# A minibinder against ribonuclease Z

The target was this ribonuclease Z sequence from Capnocytophaga: MSTKIITIKKSELSDFVNTFKDKEELKSTHIILDLSEIKDLETKDLIPFVEISKYHTKKNKKSLVIVSEEITYGNIPNEINLTPTIQEAKDVIEIEDIQRDLGF

The starting binder had 75 residues: NLKRLLELLDQLEDAPEGIRRAVELIKKAVEAKNPEPGYIKQLFRKIEGADDKYDEVQEKIAEAIEKILSGEDDQ

The predicted pose of the binder on its target:
């Protein structure tokens, strides 16, 4: 199984969310969405990702992880995987793979 | 106190290999240069309930994480 690292601009967030389910190439891969270059990212910008995170996790059985240092953890929905670095995003994916393998 | 959390995580080292690997990744987050308790809680939630045999240890770990989160502004 592969992992895709995707970088997009703030102006592209809405389109990414709205077209995510139409992109067949993404359904079979873990996704690391690297937003680390967006310095004005806010929690409200991540709320639309709740739906596609649940979809990717539950239907596709893959992880979606957002990378940013701009957002504090206390304000994000539980459905959103948020990490400060790409390496930590890979660690989250590994833990979620263990969870999927063990069935819990 | 992060040292207490590490001691509790060590009590899971007799667990099955999948759980032990997850514990290793959580310990990595605890031992980071600038540990983020919210991130640590996010990781631990993913393995809660993995094996009923360790429910007591996992409950103590959850309590330790919550004390760290609530104690960030300790007097």
């Amino acid at each position: 199984m592969s992992t895709k690292i995707i970088t997009i601009k703030k102006s592209e967030l809405s389109d990414f969310v709205n077209t995510f389910k139409d992109k067949e190439e993404l359904k079979s891969t873990h996704i690391i969405l690297d937003l680390s270059e967006i310095k004005d990212l806010e929690t409200k910008d991540l709320i639309p990702f709740v739906e596609i995170s649940k979809y990717h996790t539950k239907k596709n059985k893959k992880s979606l992880v957002i990378v940013s240092e701009e957002i504090t953890y206390g304000n994000i929905p539980n459905e959103i995987n948020l990490t400060p670095t790409i390496q930590e995003a890979k660690d989250v994916i590994e833990i979620e793979d263990i969870q999927r393998d063990l069935g819990f | 106190n992060l040292k207490r959390l590490l001691e509790l995580l060590d009590q899971l080292e007799d667990a099955p290999e999948g759980i032990r690997r997850a514990v290793e990744l959580i310990k990595k987050a605890v031992e980071a240069k600038n540990p983020e308790p919210g991130y640590i809680k996010q990781l631990f939630r993913k393995i809660e309930g993995a094996d009923d045999k360790y429910d007591e240890v996992q409950e103590k770990i959850a309590e330790a994480i919550e004390k760290i989160l609530s104690g960030e502004d300790d007097q």

The site lay along a target helix bearing acidic Glu88, Asp91, Glu94 and Glu96 and hydrophobic Val92, Ile95, Ile98 and Leu102, with Tyr73 and Phe104 in nearby loops. The binder faced it mainly with helices 2 and 3. Nothing here was measured; every structure and outcome was computed. Each step modified the best design so far, called the parent sequence.

## Lys28 to Arg

Predicted binding was reduced after swapping Lys28 to Arg in helix 2. Arginine kept the salt bridge to target Asp91, but binder Tyr39 and Leu43 lost their packing against target Val92. Preserving the charge was apparently not enough.

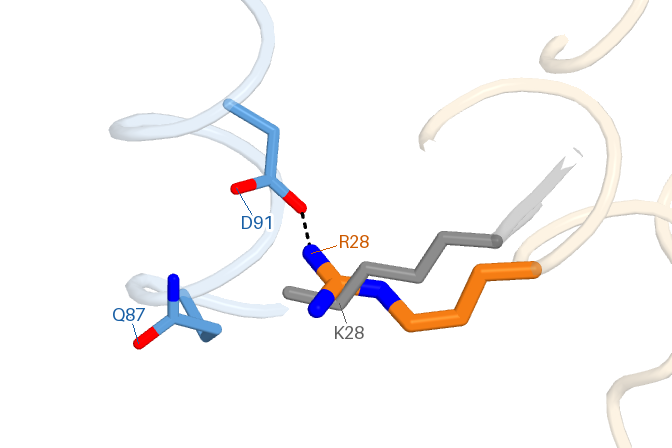
Lys28 to Arg beside target Gln87 and Asp91, with the old side chain gray, the new one orange and target residues blue. The close-ups each come from a single predicted structure, whose polar contacts are dashed; the description keeps to bonds found in a majority of the models.

## Leu25 to Met and Ile26 to Trp

This helix 2 variant was predicted to bind far less tightly than the parent sequence. Leu25 had rested against target Asp91, Glu94 and Ile95, while Ile26 only grazed Ile95. The variant could not be placed reliably, so its contacts offered no explanation.

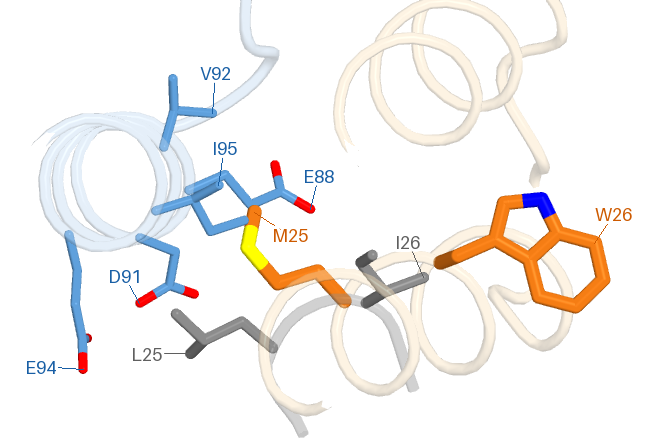
Leu25 to Met and Ile26 to Trp near target Asp91, Glu94 and Ile95.

## Lys28 to Tyr

With Lys28 swapped to Tyr, the modelled interaction was disfavoured. The neutral ring gave up the salt bridge to target Asp91 and found no lasting contact in its place, a plausible cause of the decline.

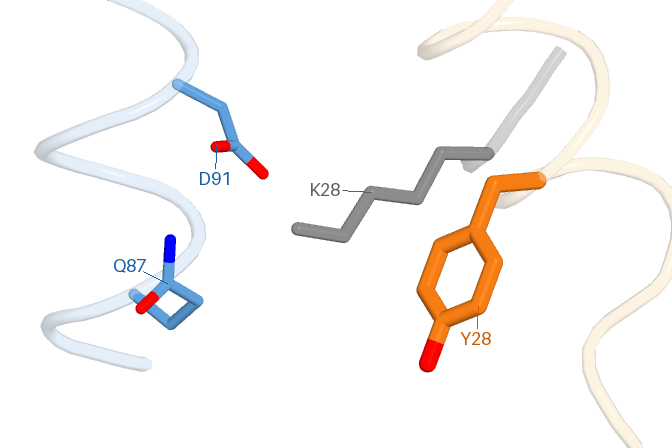
Lys28 to Tyr beside target Gln87 and Asp91.

## Tyr39 to Phe and Lys60 to Glu

Computed binding was about unchanged after these swaps, and neither was kept. In helix 3, Phe39 retained tyrosine's packing against target Tyr73, Thr83, Glu88 and Val92 but lacked its hydrogen bond to the Glu88 backbone, suggesting that the hydroxyl mattered little. Position 60, in helix 4, made no steady contact with either side chain.

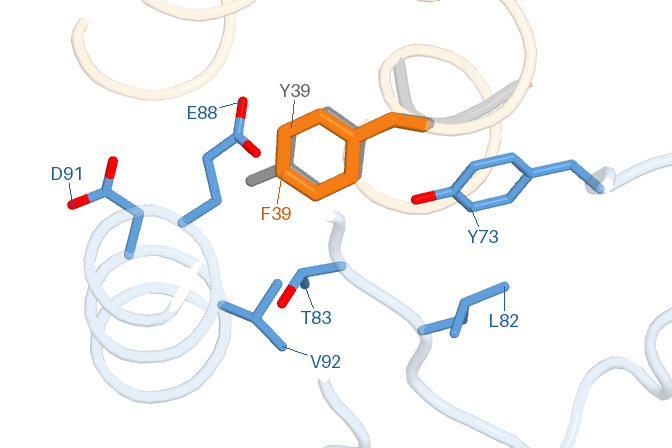
Tyr39 to Phe among target Tyr73, Thr83, Glu88 and Val92.

## Gly38 to Tyr and Lys46 to His

Together, these helix 3 swaps were expected to weaken binding greatly. Tyr38 reached target Ile76 and Leu82, where glycine had only brushed Tyr73. His46, shorter than lysine and mostly neutral, lost the hydrogen bond to target Asn81 and traded the Glu96 salt bridge for a hydrogen bond. The binder also shifted, breaking its Lys28 bridge to target Asp91. The lost ion pairs may have outweighed the added packing.

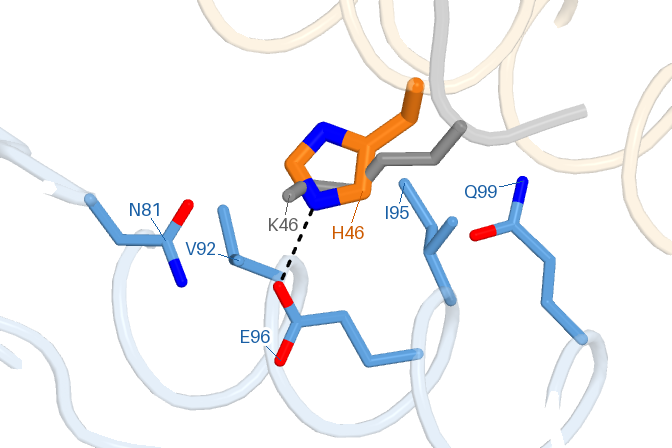
Lys46 to His near target Asn81, Ile95, Glu96 and Gln99.

## Gln42 to Phe

Swapping Gln42 to Phe in helix 3 disfavoured the predicted interaction. The ring lay against target Tyr73, Asn81 and Val92 but could not replace glutamine's hydrogen bond to the Leu82 backbone. Binder Tyr39 also lost its bond to target Glu88. This stretch of target backbone probably preferred a polar partner.

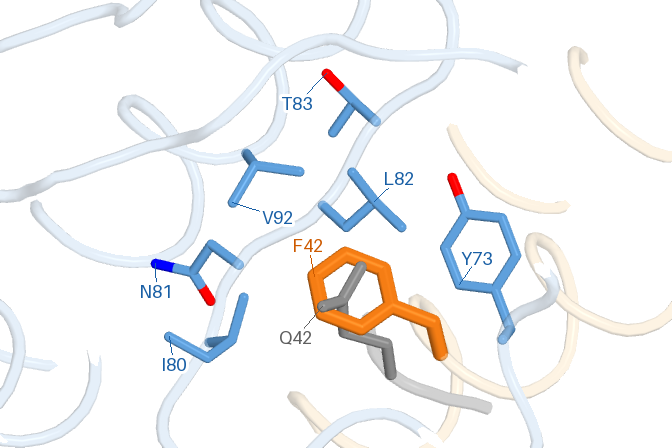
Gln42 to Phe among target Tyr73, Asn81, Leu82 and Val92.

## Arg21 to Tyr and Ile26 to Val

Predicted binding fell sharply after these helix 2 swaps. Arg21 had packed against target Glu94 and Ile98 and formed a salt bridge with Glu94, which tyrosine cannot do; Ile26 had been peripheral. No dependable complex emerged, and neither swap could be blamed separately.

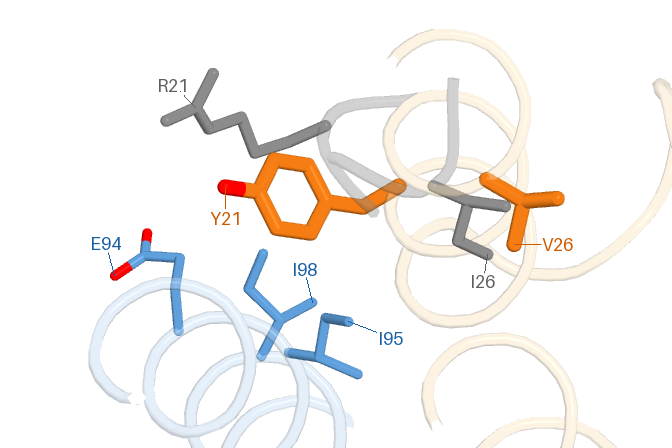
Arg21 to Tyr and Ile26 to Val near target Glu94, Ile95 and Ile98.

## Gly18 to Leu and Ile19 to Phe

This helix 2 variant was modelled as binding far less tightly than the parent sequence. Gly18 had scarcely reached target Ile98, whereas Leu18 met Ile95, Ile98, Gln99, Leu102 and Phe104. Binder Phe19 lost isoleucine's faint contact with target Leu102. These contacts did not explain so large a decline.

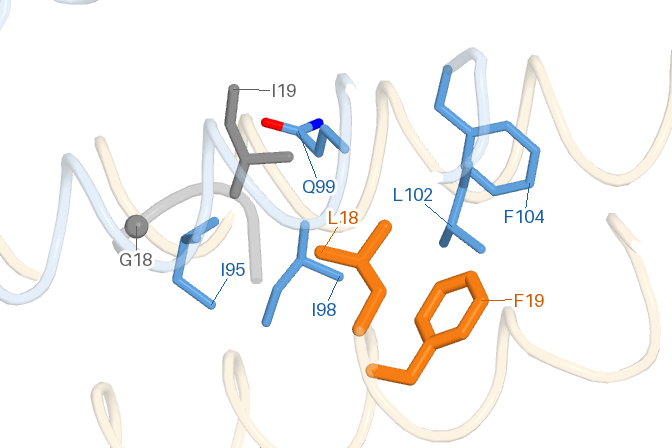
Gly18 to Leu and Ile19 to Phe near target Ile98, Leu102 and Phe104, with the old binder laid onto the new pose.

## Lys28 to Asn

With Lys28 swapped to Asn, the computed interaction was disfavoured. The short, neutral amide lost the salt bridge to target Asp91. Since arginine and tyrosine had also fared worse, the position seemed to need both the charge and the shape of lysine.

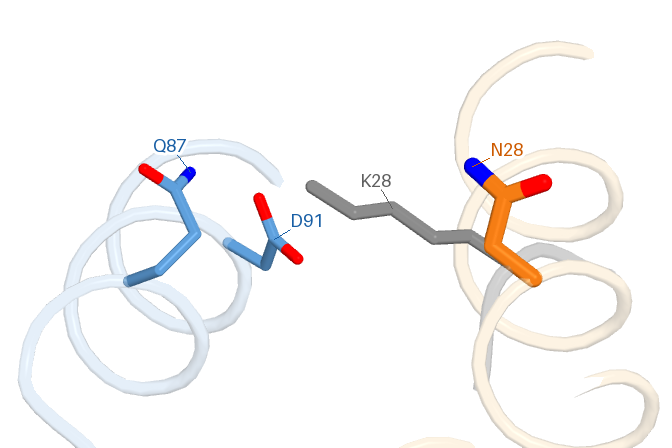
Lys28 to Asn beside target Gln87 and Asp91.

## Ala22 to Met and Leu43 to Met

Predicted binding improved after these swaps, and both entered the parent sequence. In helix 2, Ala22 had only skimmed target Ile95 and Ile98; Met22 packed against both and reached Gln99 and Phe104. In helix 3, Met43 kept leucine's contacts with target Val92 and Ile95 and added Asp91. Long, flexible side chains probably fitted this largely hydrophobic surface more fully, though neither was tested alone.

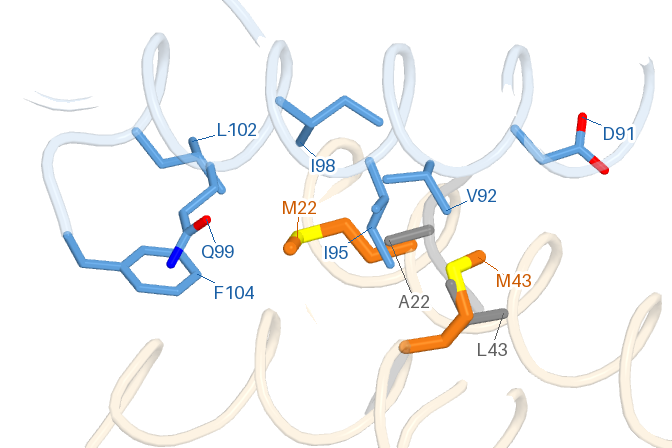
Ala22 to Met and Leu43 to Met along target Val92, Ile95, Ile98 and Phe104.

## Gly38 to Phe and Tyr39 to Leu

This helix 3 variant was expected to bind more tightly than the parent sequence, and replaced it. Phe38 packed against target Tyr73 and Ile76, where glycine had offered almost nothing. Leu39 kept target Thr83 and Glu88 but gave up Tyr73, Val92 and the backbone hydrogen bond. The aromatic contact with Tyr73 thus moved by one binder position, perhaps allowing a better fit.

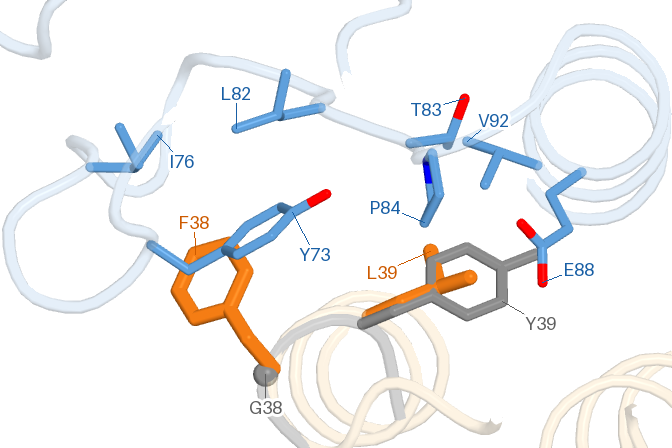
Gly38 to Phe and Tyr39 to Leu near target Tyr73, Ile76, Thr83 and Glu88.

## Ala32 to Ile

Swapping Ala32 to Ile strongly disfavoured the modelled interaction. The alanine, in a binder loop, had lain just within reach of target Glu88. A branched hydrophobic group may have suited this acidic neighbourhood poorly, but there was no trustworthy pose to confirm it.

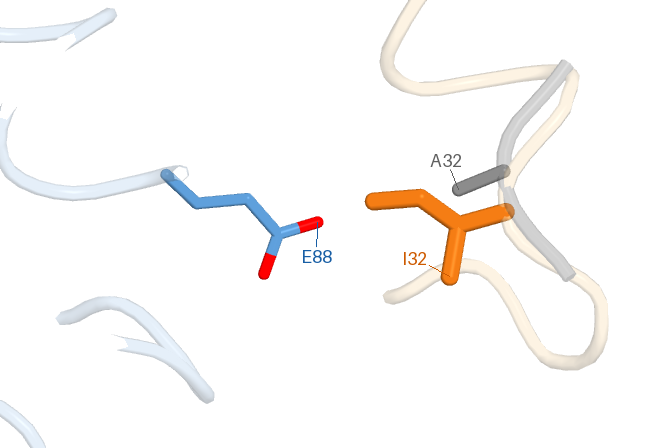
Ala32 to Ile beside target Glu88, with the variant laid onto the earlier design's pose.

## Ala32 to Arg and Phe38 to Gly

Computed binding was about the same after these swaps, so the parent sequence stood. Arg32 turned alanine's marginal contact with target Glu88 into packing and a salt bridge, while Gly38 surrendered the ring's packing against target Tyr73 and Ile76. A gain and a loss may have cancelled.

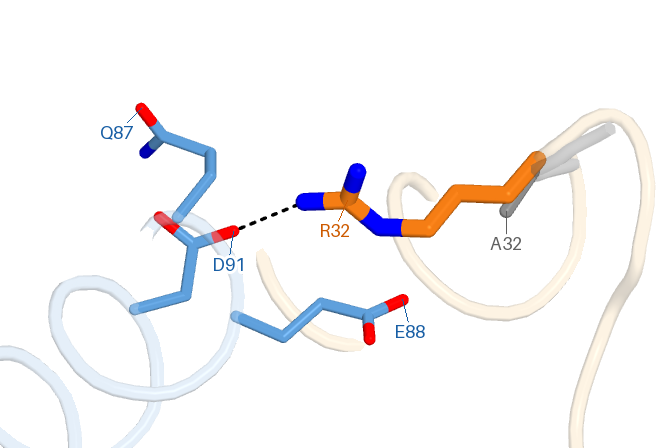
Ala32 to Arg near target Gln87, Glu88 and Asp91.

## Met22 to Ile and Ile47 to Tyr

This variant was predicted to bind far less tightly than the parent sequence. Met22 had spanned target Ile95, Ile98 and Phe104, while Ile47, in helix 3, by now only brushed Phe104. Shorter reach at 22 or extra bulk at 47 could have disturbed the fit, but the binder's placement was too uncertain to tell.

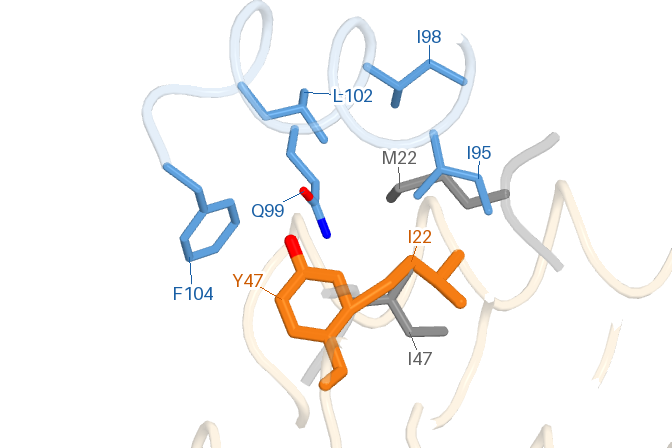
Met22 to Ile and Ile47 to Tyr near target Ile95, Ile98 and Phe104.

## Ala50 to Trp

With Ala50 swapped to Trp, the predicted interaction was favoured, and the swap was kept. This loop position packed against target Phe104 both before and after, but the indole offered a broader, aromatic surface. Binder Ile19 also gained contacts with target Leu102 and Phe104, and binder Met22 with target Gln99, suggesting a more closely knit hydrophobic cluster.

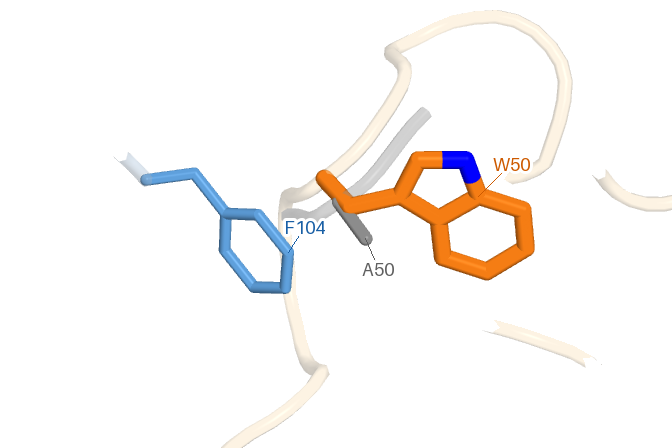
Ala50 to Trp beside target Phe104.

## Gly18 to Pro and Lys53 to Glu

Modelled binding was reduced after these swaps, and neither was kept. Pro18 packed against target Leu102, which glycine had only grazed, but binder Met22 lost target Gln99 and binder Gln42 lost its bond to the target Leu82 backbone. Loop position 53 had no stable contact before or after. Proline's rigidity may have disturbed helix 2, although the charge reversal could also have contributed.

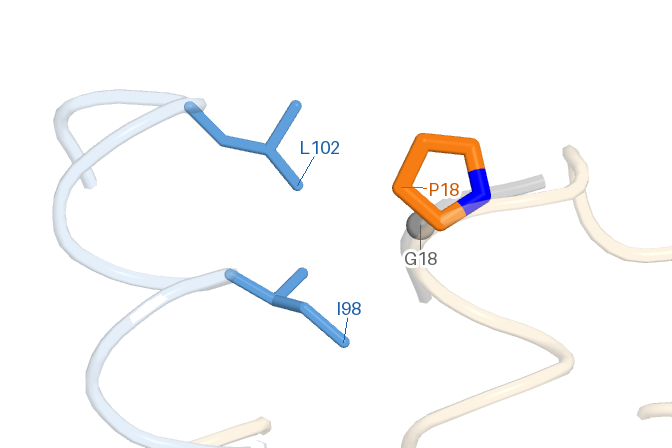
Gly18 to Pro near target Ile98 and Leu102.

## The resulting design

The best design, predicted to bind far better than the start and with a confidently modelled interface, carried Ala22 to Met, Gly38 to Phe, Tyr39 to Leu, Leu43 to Met and Ala50 to Trp.

Its sequence was: NLKRLLELLDQLEDAPEGIRRMVELIKKAVEAKNPEPFLIKQMFRKIEGWDDKYDEVQEKIAEAIEKILSGEDDQ

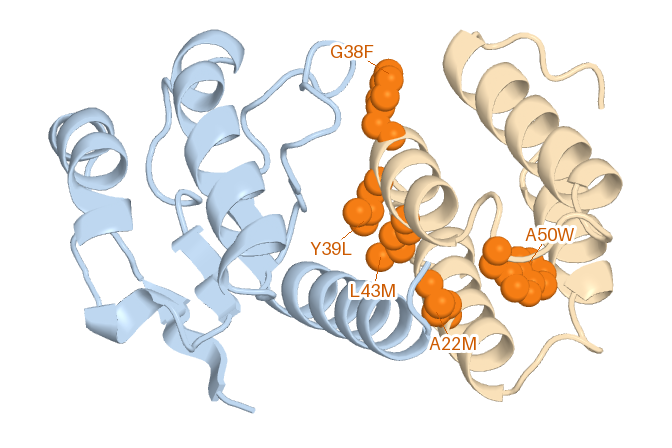
The final complex, with the target pale blue, the binder pale orange and side chains that differ from the start as orange spheres.

## What the target wanted

The predictions favoured a hydrophobic centre, with binder Met22, Leu25 and Met43 surrounding target Ile95, and an aromatic group at each end. At one end, binder Phe38 met target Tyr73, with leucine sufficing at 39. At the other, binder Trp50 and Ile19 met target Phe104.

Around this centre they favoured polar partners: binder Arg21, Lys28 and Lys46 for target Glu94, Asp91 and Glu96 respectively, and binder Gln42 for the target Leu82 backbone.

They argued against replacing Lys28, even with arginine, and against phenylalanine at 42 or isoleucine at 32. Paired swaps involving binder positions 18, 26 or 47 also fared poorly, though individual blame remained uncertain. Added bulk was favoured only at selected positions, and only in designs that kept the existing salt bridges.